# Varying a minibinder against a CopG domain protein

The target is a ribbon-helix-helix protein CopG domain-containing protein.

Target sequence: MPNITISVPDELYEIMKKHKEIKWSEVARRAMWEYAKKLELLDKLLENSELTEEDVSELARKIKRGITERHEI

Starting binder sequence: SLIDEVLSQAKELGPFTLKDFSDLFKEVGKFRGDKKLKIQHKILDIVENAPSKKDAEDALESALKMAEKRGNEDDTTFFEVALRLLRAQ

Here is the predicted structure of the unmutated complex.
């Protein structure tokens, strides 16, 4: 199991020193795992994505067109 | 299927909404700067701010058909997930 070293803000360090009963490395590992799972999910959806700014604009236009057709002032 | 796999993994995070899906692209985009992530986030933002669920559904159904016509599995999965999450609201 590889190790990593991170710096922490002084305020966080003082809190951690007050709470030595907490397994801070396990708290950090769980948070990193949650974020890593999000990255892996996104990578599956983005690996071969071909979506463009033009596709964004077309979607926006379709929604605006529907608004105009349905709303009477 | 890839759709089922994505939805199953998303449910491991607890209740999972269209906003949660949008927030995934937003949060990761802050750190990666990937323009493709910005495109997916923009799409979901437009869908979330649509004036009606019906307008959002129609737009996503059209985009889904476009992605299927292109034969692009990743984009098809993206729109199908978004559509299913929207309908679940």
């Amino acid at each position: 199991m590889p190790n990593i070293t991170i710096s922490v803000p002084d305020e966080l360090y003082e809190i951690m020193k007050k709470h030595k009963e907490i397994k801070w490395s396990e708290v950090a590992r769980r948070a990193m795992w949650e974020y890593a799972k999000k990255l892996e999910l996104l990578d599956k959806l983005l690996e071969n994505s071909e979506l463009t700014e033009e596709d964004v604009s077309e979607l926006a236009r379709k929604i605006k067109r529907g608004i105009t057709e349905r709303h009477e002032i | 299927s890839l759709i089922d796999e994505v939805l199953s993994q998303a449910k491991e995070l607890g209740p999972f909404t269209l906003k949660d899906f949008s927030d995934l692209f937003k949060e990761v985009g802050k750190f990666r700067g990937d323009k493709k992530l910005k495109i997916q986030h923009k799409i979901l933002d437009i869908v979330e701010n649509a004036p009606s669920k019906k307008d959002a559904e129609d737009a996503l159904e059209s985009a889904l058909k476009m992605a299927e016509k292109r034969g692009n599995e990743d984009d098809t999965t993206f729109f199908e997930v978004a559509l299913r999450l929207l309908r679940a609201q």

All structures and binding outcomes described here are computed predictions, not measurements.

## Helix 2 and the target's central loop

The first step, Glu27His + Phe79Tyr, makes the modelled interaction much weaker. Originally, binder Glu27 grazes target Tyr35, and Phe79 in helix 5 rests against target Leu51. The variant cannot be placed reliably, so its contacts offer no explanation.

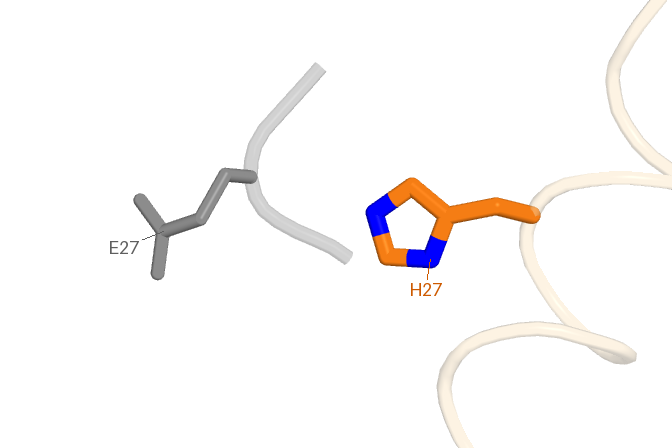
Glu27His overlaid on the earlier pose, with no target residue near enough to draw; close-ups show old side chains in gray, new ones in orange and target residues in blue. The close-ups each come from a single predicted structure, whose polar contacts are dashed; the text counts only contacts that most of the models share.

With Glu27Asp + Ile39Val, predicted binding is essentially unchanged. Asp27 loses the faint touch on target Tyr35, while Val39 in helix 3 keeps target Leu51 and Thr52 and adds Val56. Both shorter side chains seem tolerated, but the starting sequence remains the working design.

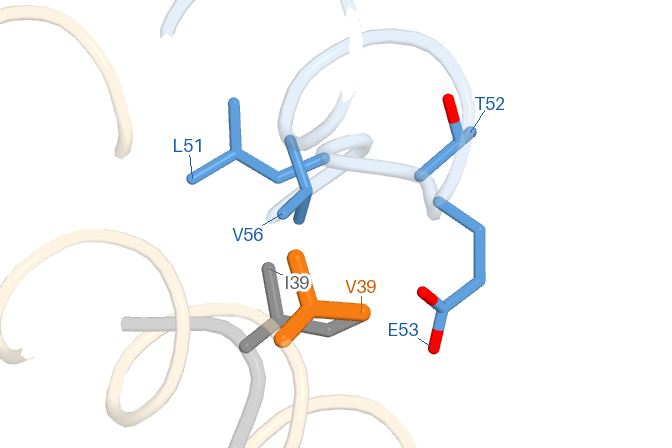
Ile39Val with target Leu51, Thr52, Glu53 and Val56.

Asp58Ala + Asn72Thr weakens the modelled interaction sharply. In the working design, Asp58 forms a salt bridge with target Arg70, and loop residue Asn72 hydrogen-bonds to target Glu50 and the Asn48 backbone. Either loss could matter, and no dependable complex emerges.

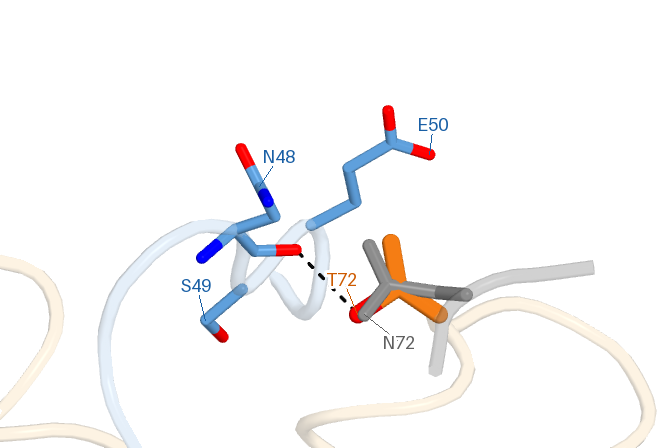
Asn72Thr beside target Asn48, Ser49 and Glu50.

Glu27Asp + Asn72Leu also leaves predicted binding far weaker, with an uncertain placement. Because Asp27 was tolerated earlier, suspicion falls on Leu72, whose side chain cannot reproduce asparagine's hydrogen bonds to the target loop.

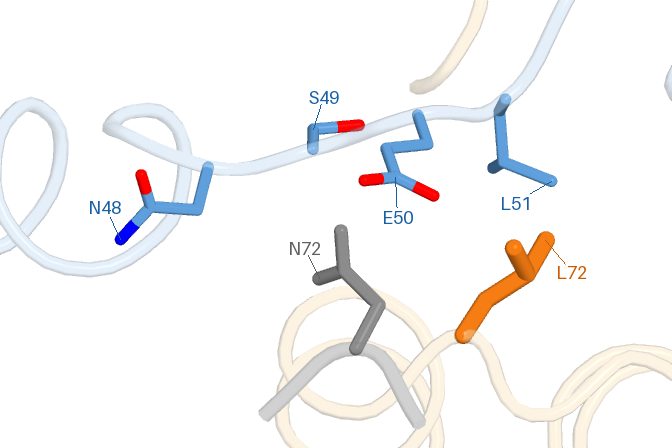
Asn72Leu with target Asn48, Ser49, Glu50 and Leu51.

## Along the target's C-terminal helix

After Ile43Lys + Arg70Glu, the modelled interaction is much weaker. Binder Ile43 normally lies against target Val56, and binder Arg70 pairs with target Asp55. A charge in a nonpolar contact and an acid facing an acid are both plausible causes, but there is no trustworthy structure to inspect.

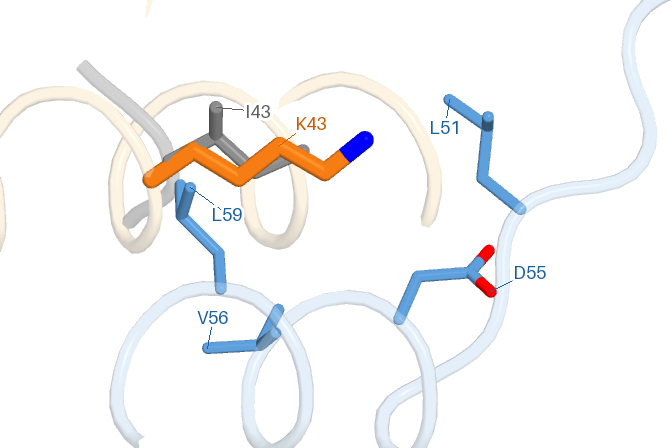
Ile43Lys among target Leu51, Asp55, Val56 and Leu59.

Pro51Val + Asp55Glu makes little difference to predicted binding. Val51 takes over proline's contact with target Ile67, and binder Glu55 keeps the salt bridge to target Arg70 while reaching Gly66. Binder Met66 loses target Asp55, but both mutated positions keep their roles.

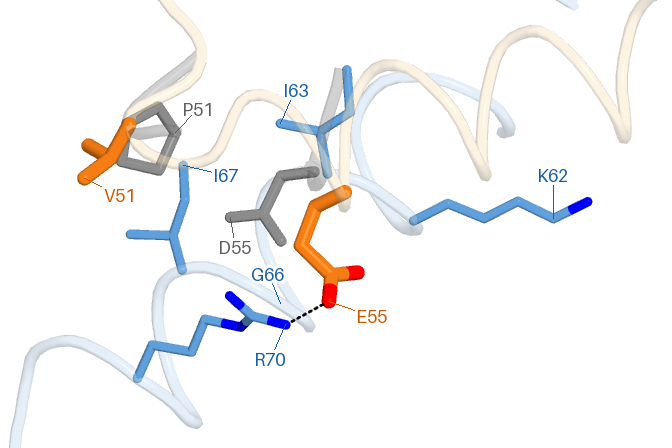
Pro51Val + Asp55Glu facing target Lys62, Ile63, Gly66, Ile67 and Arg70.

Arg70Asp + Phe79Tyr greatly weakens the modelled interaction, and the binder's position becomes unclear. An acid again replaces the partner of target Asp55, and a hydroxyl again joins the ring beside target Leu51. Each could be unfavorable, but neither is tested alone.

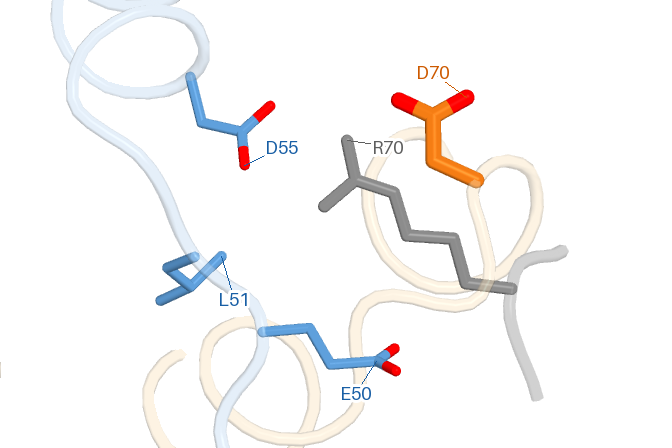
Arg70Asp overlaid on the earlier pose, with target Glu50, Leu51 and Asp55.

## The target helix leading into the loop

With Pro15Ile + Asp74Asn, the modelled interaction becomes much stronger, and this variant is now the working design. Ile15 only brushes target Leu41, where proline had no steady contact. Binder Asp74 hydrogen-bonded to the backbone of target Glu47 and Asn48; Asn74 bonds to that of Lys44 and Glu47. Binder Leu2 and Val6 also gain contact with target Lys44.

Unlike a charged aspartate, asparagine can donate side-chain hydrogen bonds, which may suit the exposed carbonyls at this helix end. Still, the gain belongs to the pair.

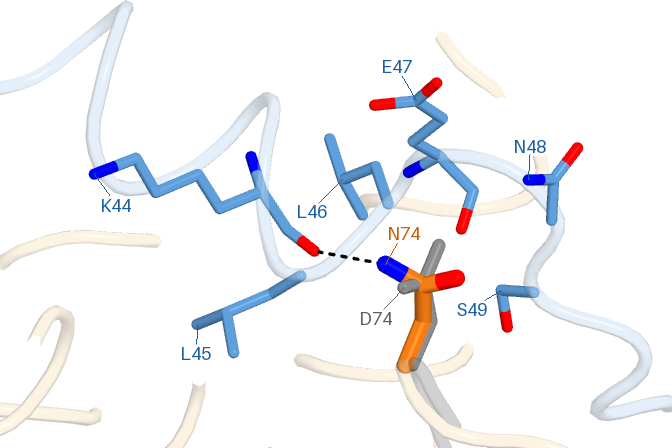
Asp74Asn against the target stretch from Lys44 to Ser49.

Predicted binding holds steady under Phe25Met + Arg32Leu, which is not kept. Met25 retains target Leu42 but loses Leu45. Leu32 gives up the salt bridge with target Asp43 and only skims Leu39, suggesting that this bridge is dispensable.

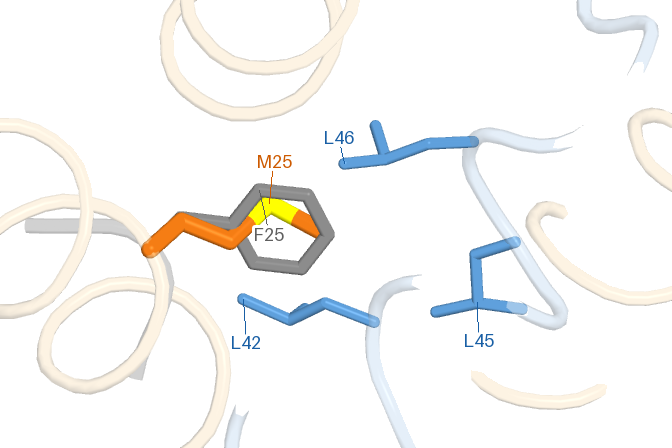
Phe25Met near target Leu42, Leu45 and Leu46.

Phe25Tyr + Phe31Glu strengthens the modelled interaction, and both mutations join the working design. In helix 2, Tyr25 keeps target Leu42 and loses Leu45, while Glu31 largely withdraws from target Tyr35, which binder Glu27 now contacts. A polar residue may suit position 31 at the interface rim, but the contacts do not clearly explain the gain.

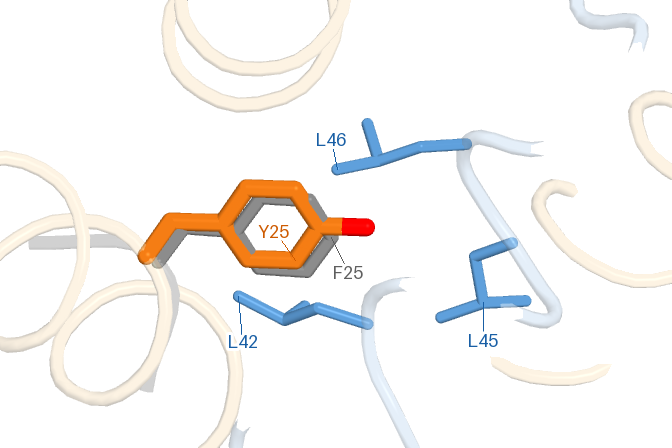
Phe25Tyr near target Leu42, Leu45 and Leu46.

## The loop and its flanking helices

Lys36Val + Asp55Ile leaves predicted binding about level. Val36 still meets target Leu46 and Ser49. Binder Ile55 trades a salt bridge for packing against target Ile63, Gly66, Ile67 and Arg70, while binder Gln40 loses its hydrogen bond to target Ser49. Gains and losses may cancel.

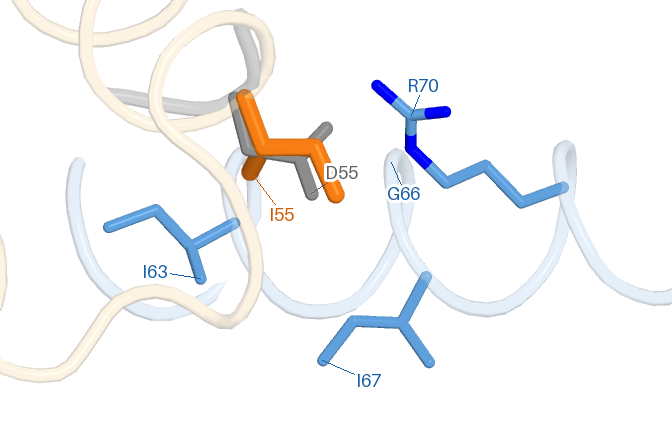
Asp55Ile with target Ile63, Gly66, Ile67 and Arg70.

Val6Met + Asp75Ala produces a far weaker modelled interaction. Met6 touches the same target residues as valine, but its helix 1 neighbors lose contacts with target Lys44, including the salt bridge from Glu5. Ala75 keeps target Leu51 but forfeits hydrogen bonds to Ser49 and the Glu50 backbone. Crowding at helix 1, a looser hold on the loop, or both may outweigh any relief from removing an acid near target Glu50.

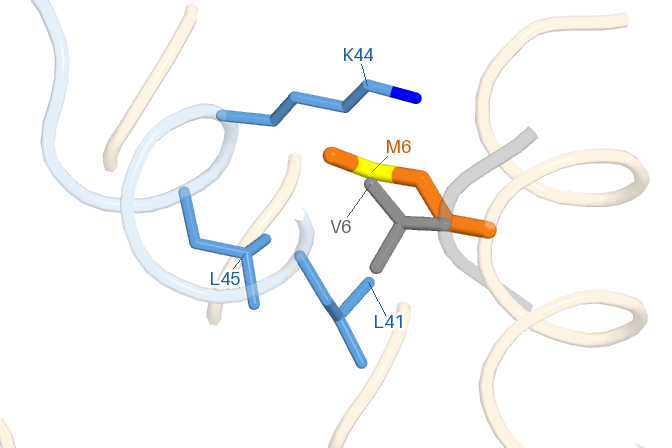
Val6Met against target Leu41, Lys44 and Leu45.

Glu5Asp + Ser62Gln has no appreciable effect on predicted binding. Gln62 contacts target Lys62 as serine did, and the shorter Asp5 loses the salt bridge to target Lys44. Losing that bridge is therefore unlikely to explain the previous step by itself.

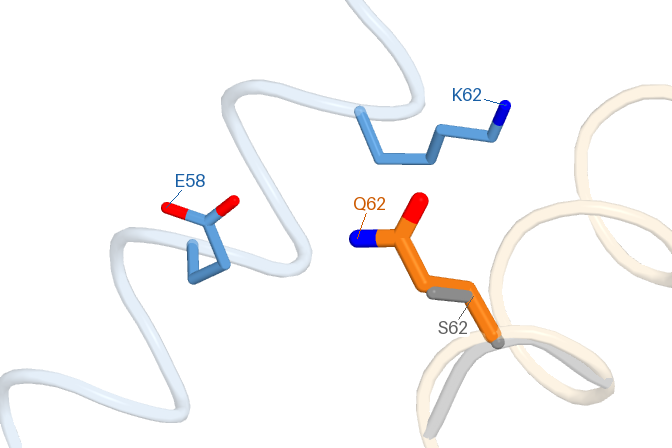
Ser62Gln beside target Glu58 and Lys62.

## Around binder helices 3 and 4

Under Lys36His + Lys42His, the modelled interaction stays much the same. His36 keeps target Ser49 but loses Leu46, and His42 keeps target Val56 without the salt bridge to Glu53. Neither lysine appears essential.

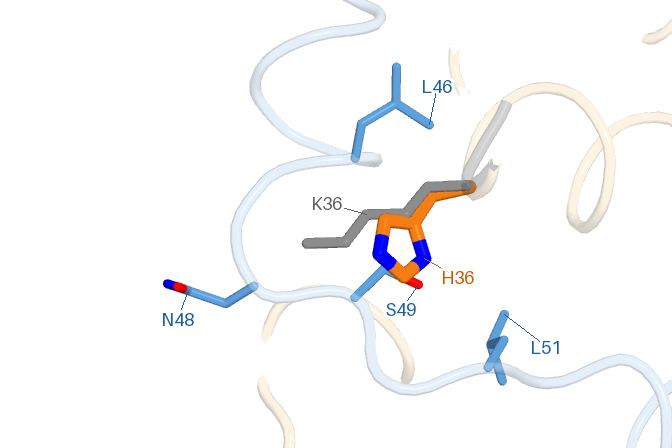
Lys36His with target Leu46, Asn48, Ser49 and Leu51.

Ala10Met + Arg70Tyr neither strengthens nor weakens predicted binding noticeably. Met10 settles against target Leu41, which alanine scarcely reached, while Tyr70 loses the bridge to target Asp55 and finds no stable partner. Unless Met10 compensates, this suggests that the earlier variants with an acid at position 70 suffered from repulsion or their companion mutations more than from the missing bridge.

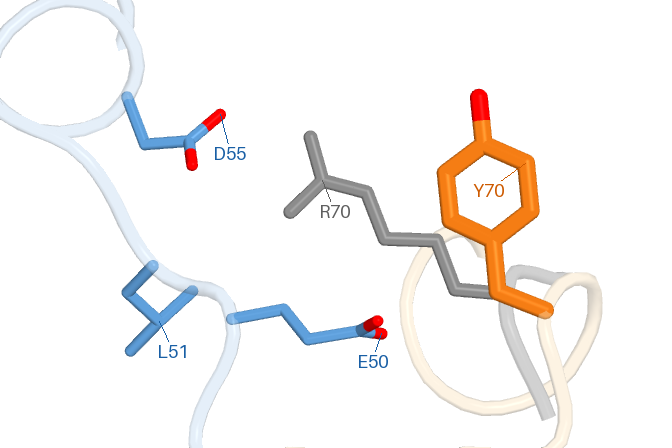
Arg70Tyr with target Glu50, Leu51 and Asp55.

Lys36Arg + Asp58Asn gives a modelled interaction of similar strength. Arg36 adds a hydrogen bond to the backbone of target Leu46 but loses Ser49. Binder Asp58 has no steady partner in this working design, and Asn58 only grazes target Lys62, so little seems at stake there.

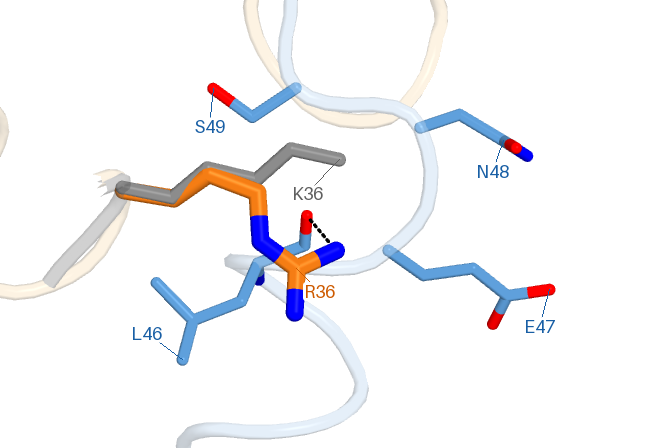
Lys36Arg beside target Leu46, Glu47, Asn48 and Ser49.

With Ile39Thr + Gln40Arg, the modelled interaction gets weaker, so the working design stands. Both positions keep their contacts; Thr39 adds a hydrogen bond to target Glu53, and Arg40 reaches target Leu51. Elsewhere, binder Val6, Leu24 and Lys36 lose target Lys44, Leu41 and Leu46, respectively. Fitting more polar groups beside the target's leucines may cost more than the new contacts return.

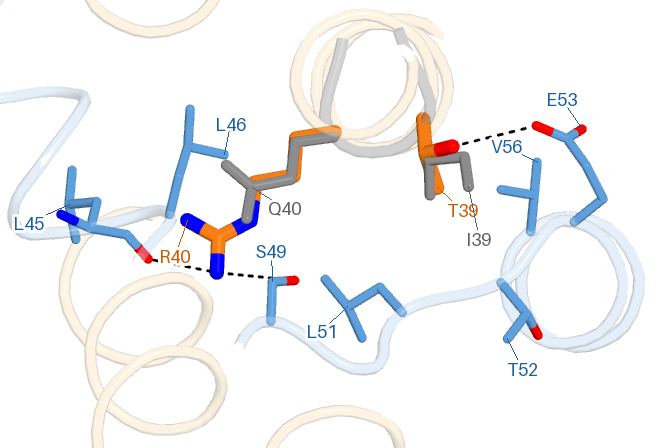
Ile39Thr + Gln40Arg with target Leu45, Leu46, Ser49, Leu51, Thr52, Glu53 and Val56.

## The whole interface

The best design carries Pro15Ile + Phe25Tyr + Phe31Glu + Asp74Asn, and its modelled interaction is much stronger than that of the start.

Final binder sequence: SLIDEVLSQAKELGIFTLKDFSDLYKEVGKERGDKKLKIQHKILDIVENAPSKKDAEDALESALKMAEKRGNENDTTFFEVALRLLRAQ

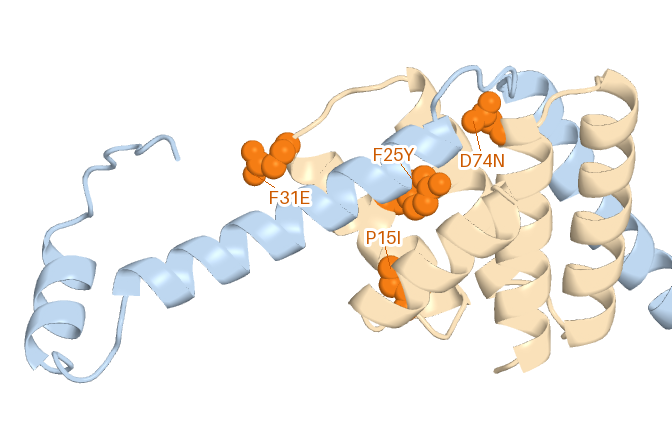
The final complex, with the target in pale blue, the binder in pale orange and side chains that differ from the start as orange spheres.

The predictions favor nonpolar side chains along both contacted target helices. Binder Val6, Phe21, Leu24, Val28 and Leu37 cover target Leu41, Leu42, Leu45 and Leu46, while binder Ile43, Ile46 and Pro51 follow target Val56, Leu59, Ile63 and Ile67. Between them, binder Ile39, Phe78 and Phe79 surround target Leu51.

Around the target loop, they favor compact hydrogen-bonding side chains: binder Gln40, Asn72, Asn74 and Asp75. The benefit of Asn74 is seen only together with Ile15, and that of Tyr25 only with Glu31.

Salt bridges from binder positions 5, 32, 42, 55 and 70 each look replaceable. On the evidence of paired mutations, the predictions favor avoiding an acid at 70, a charge at 43, tyrosine at 79, methionine at 6, threonine at 39 combined with arginine at 40, and any loss of the hydrogen bonds from 72 and 75.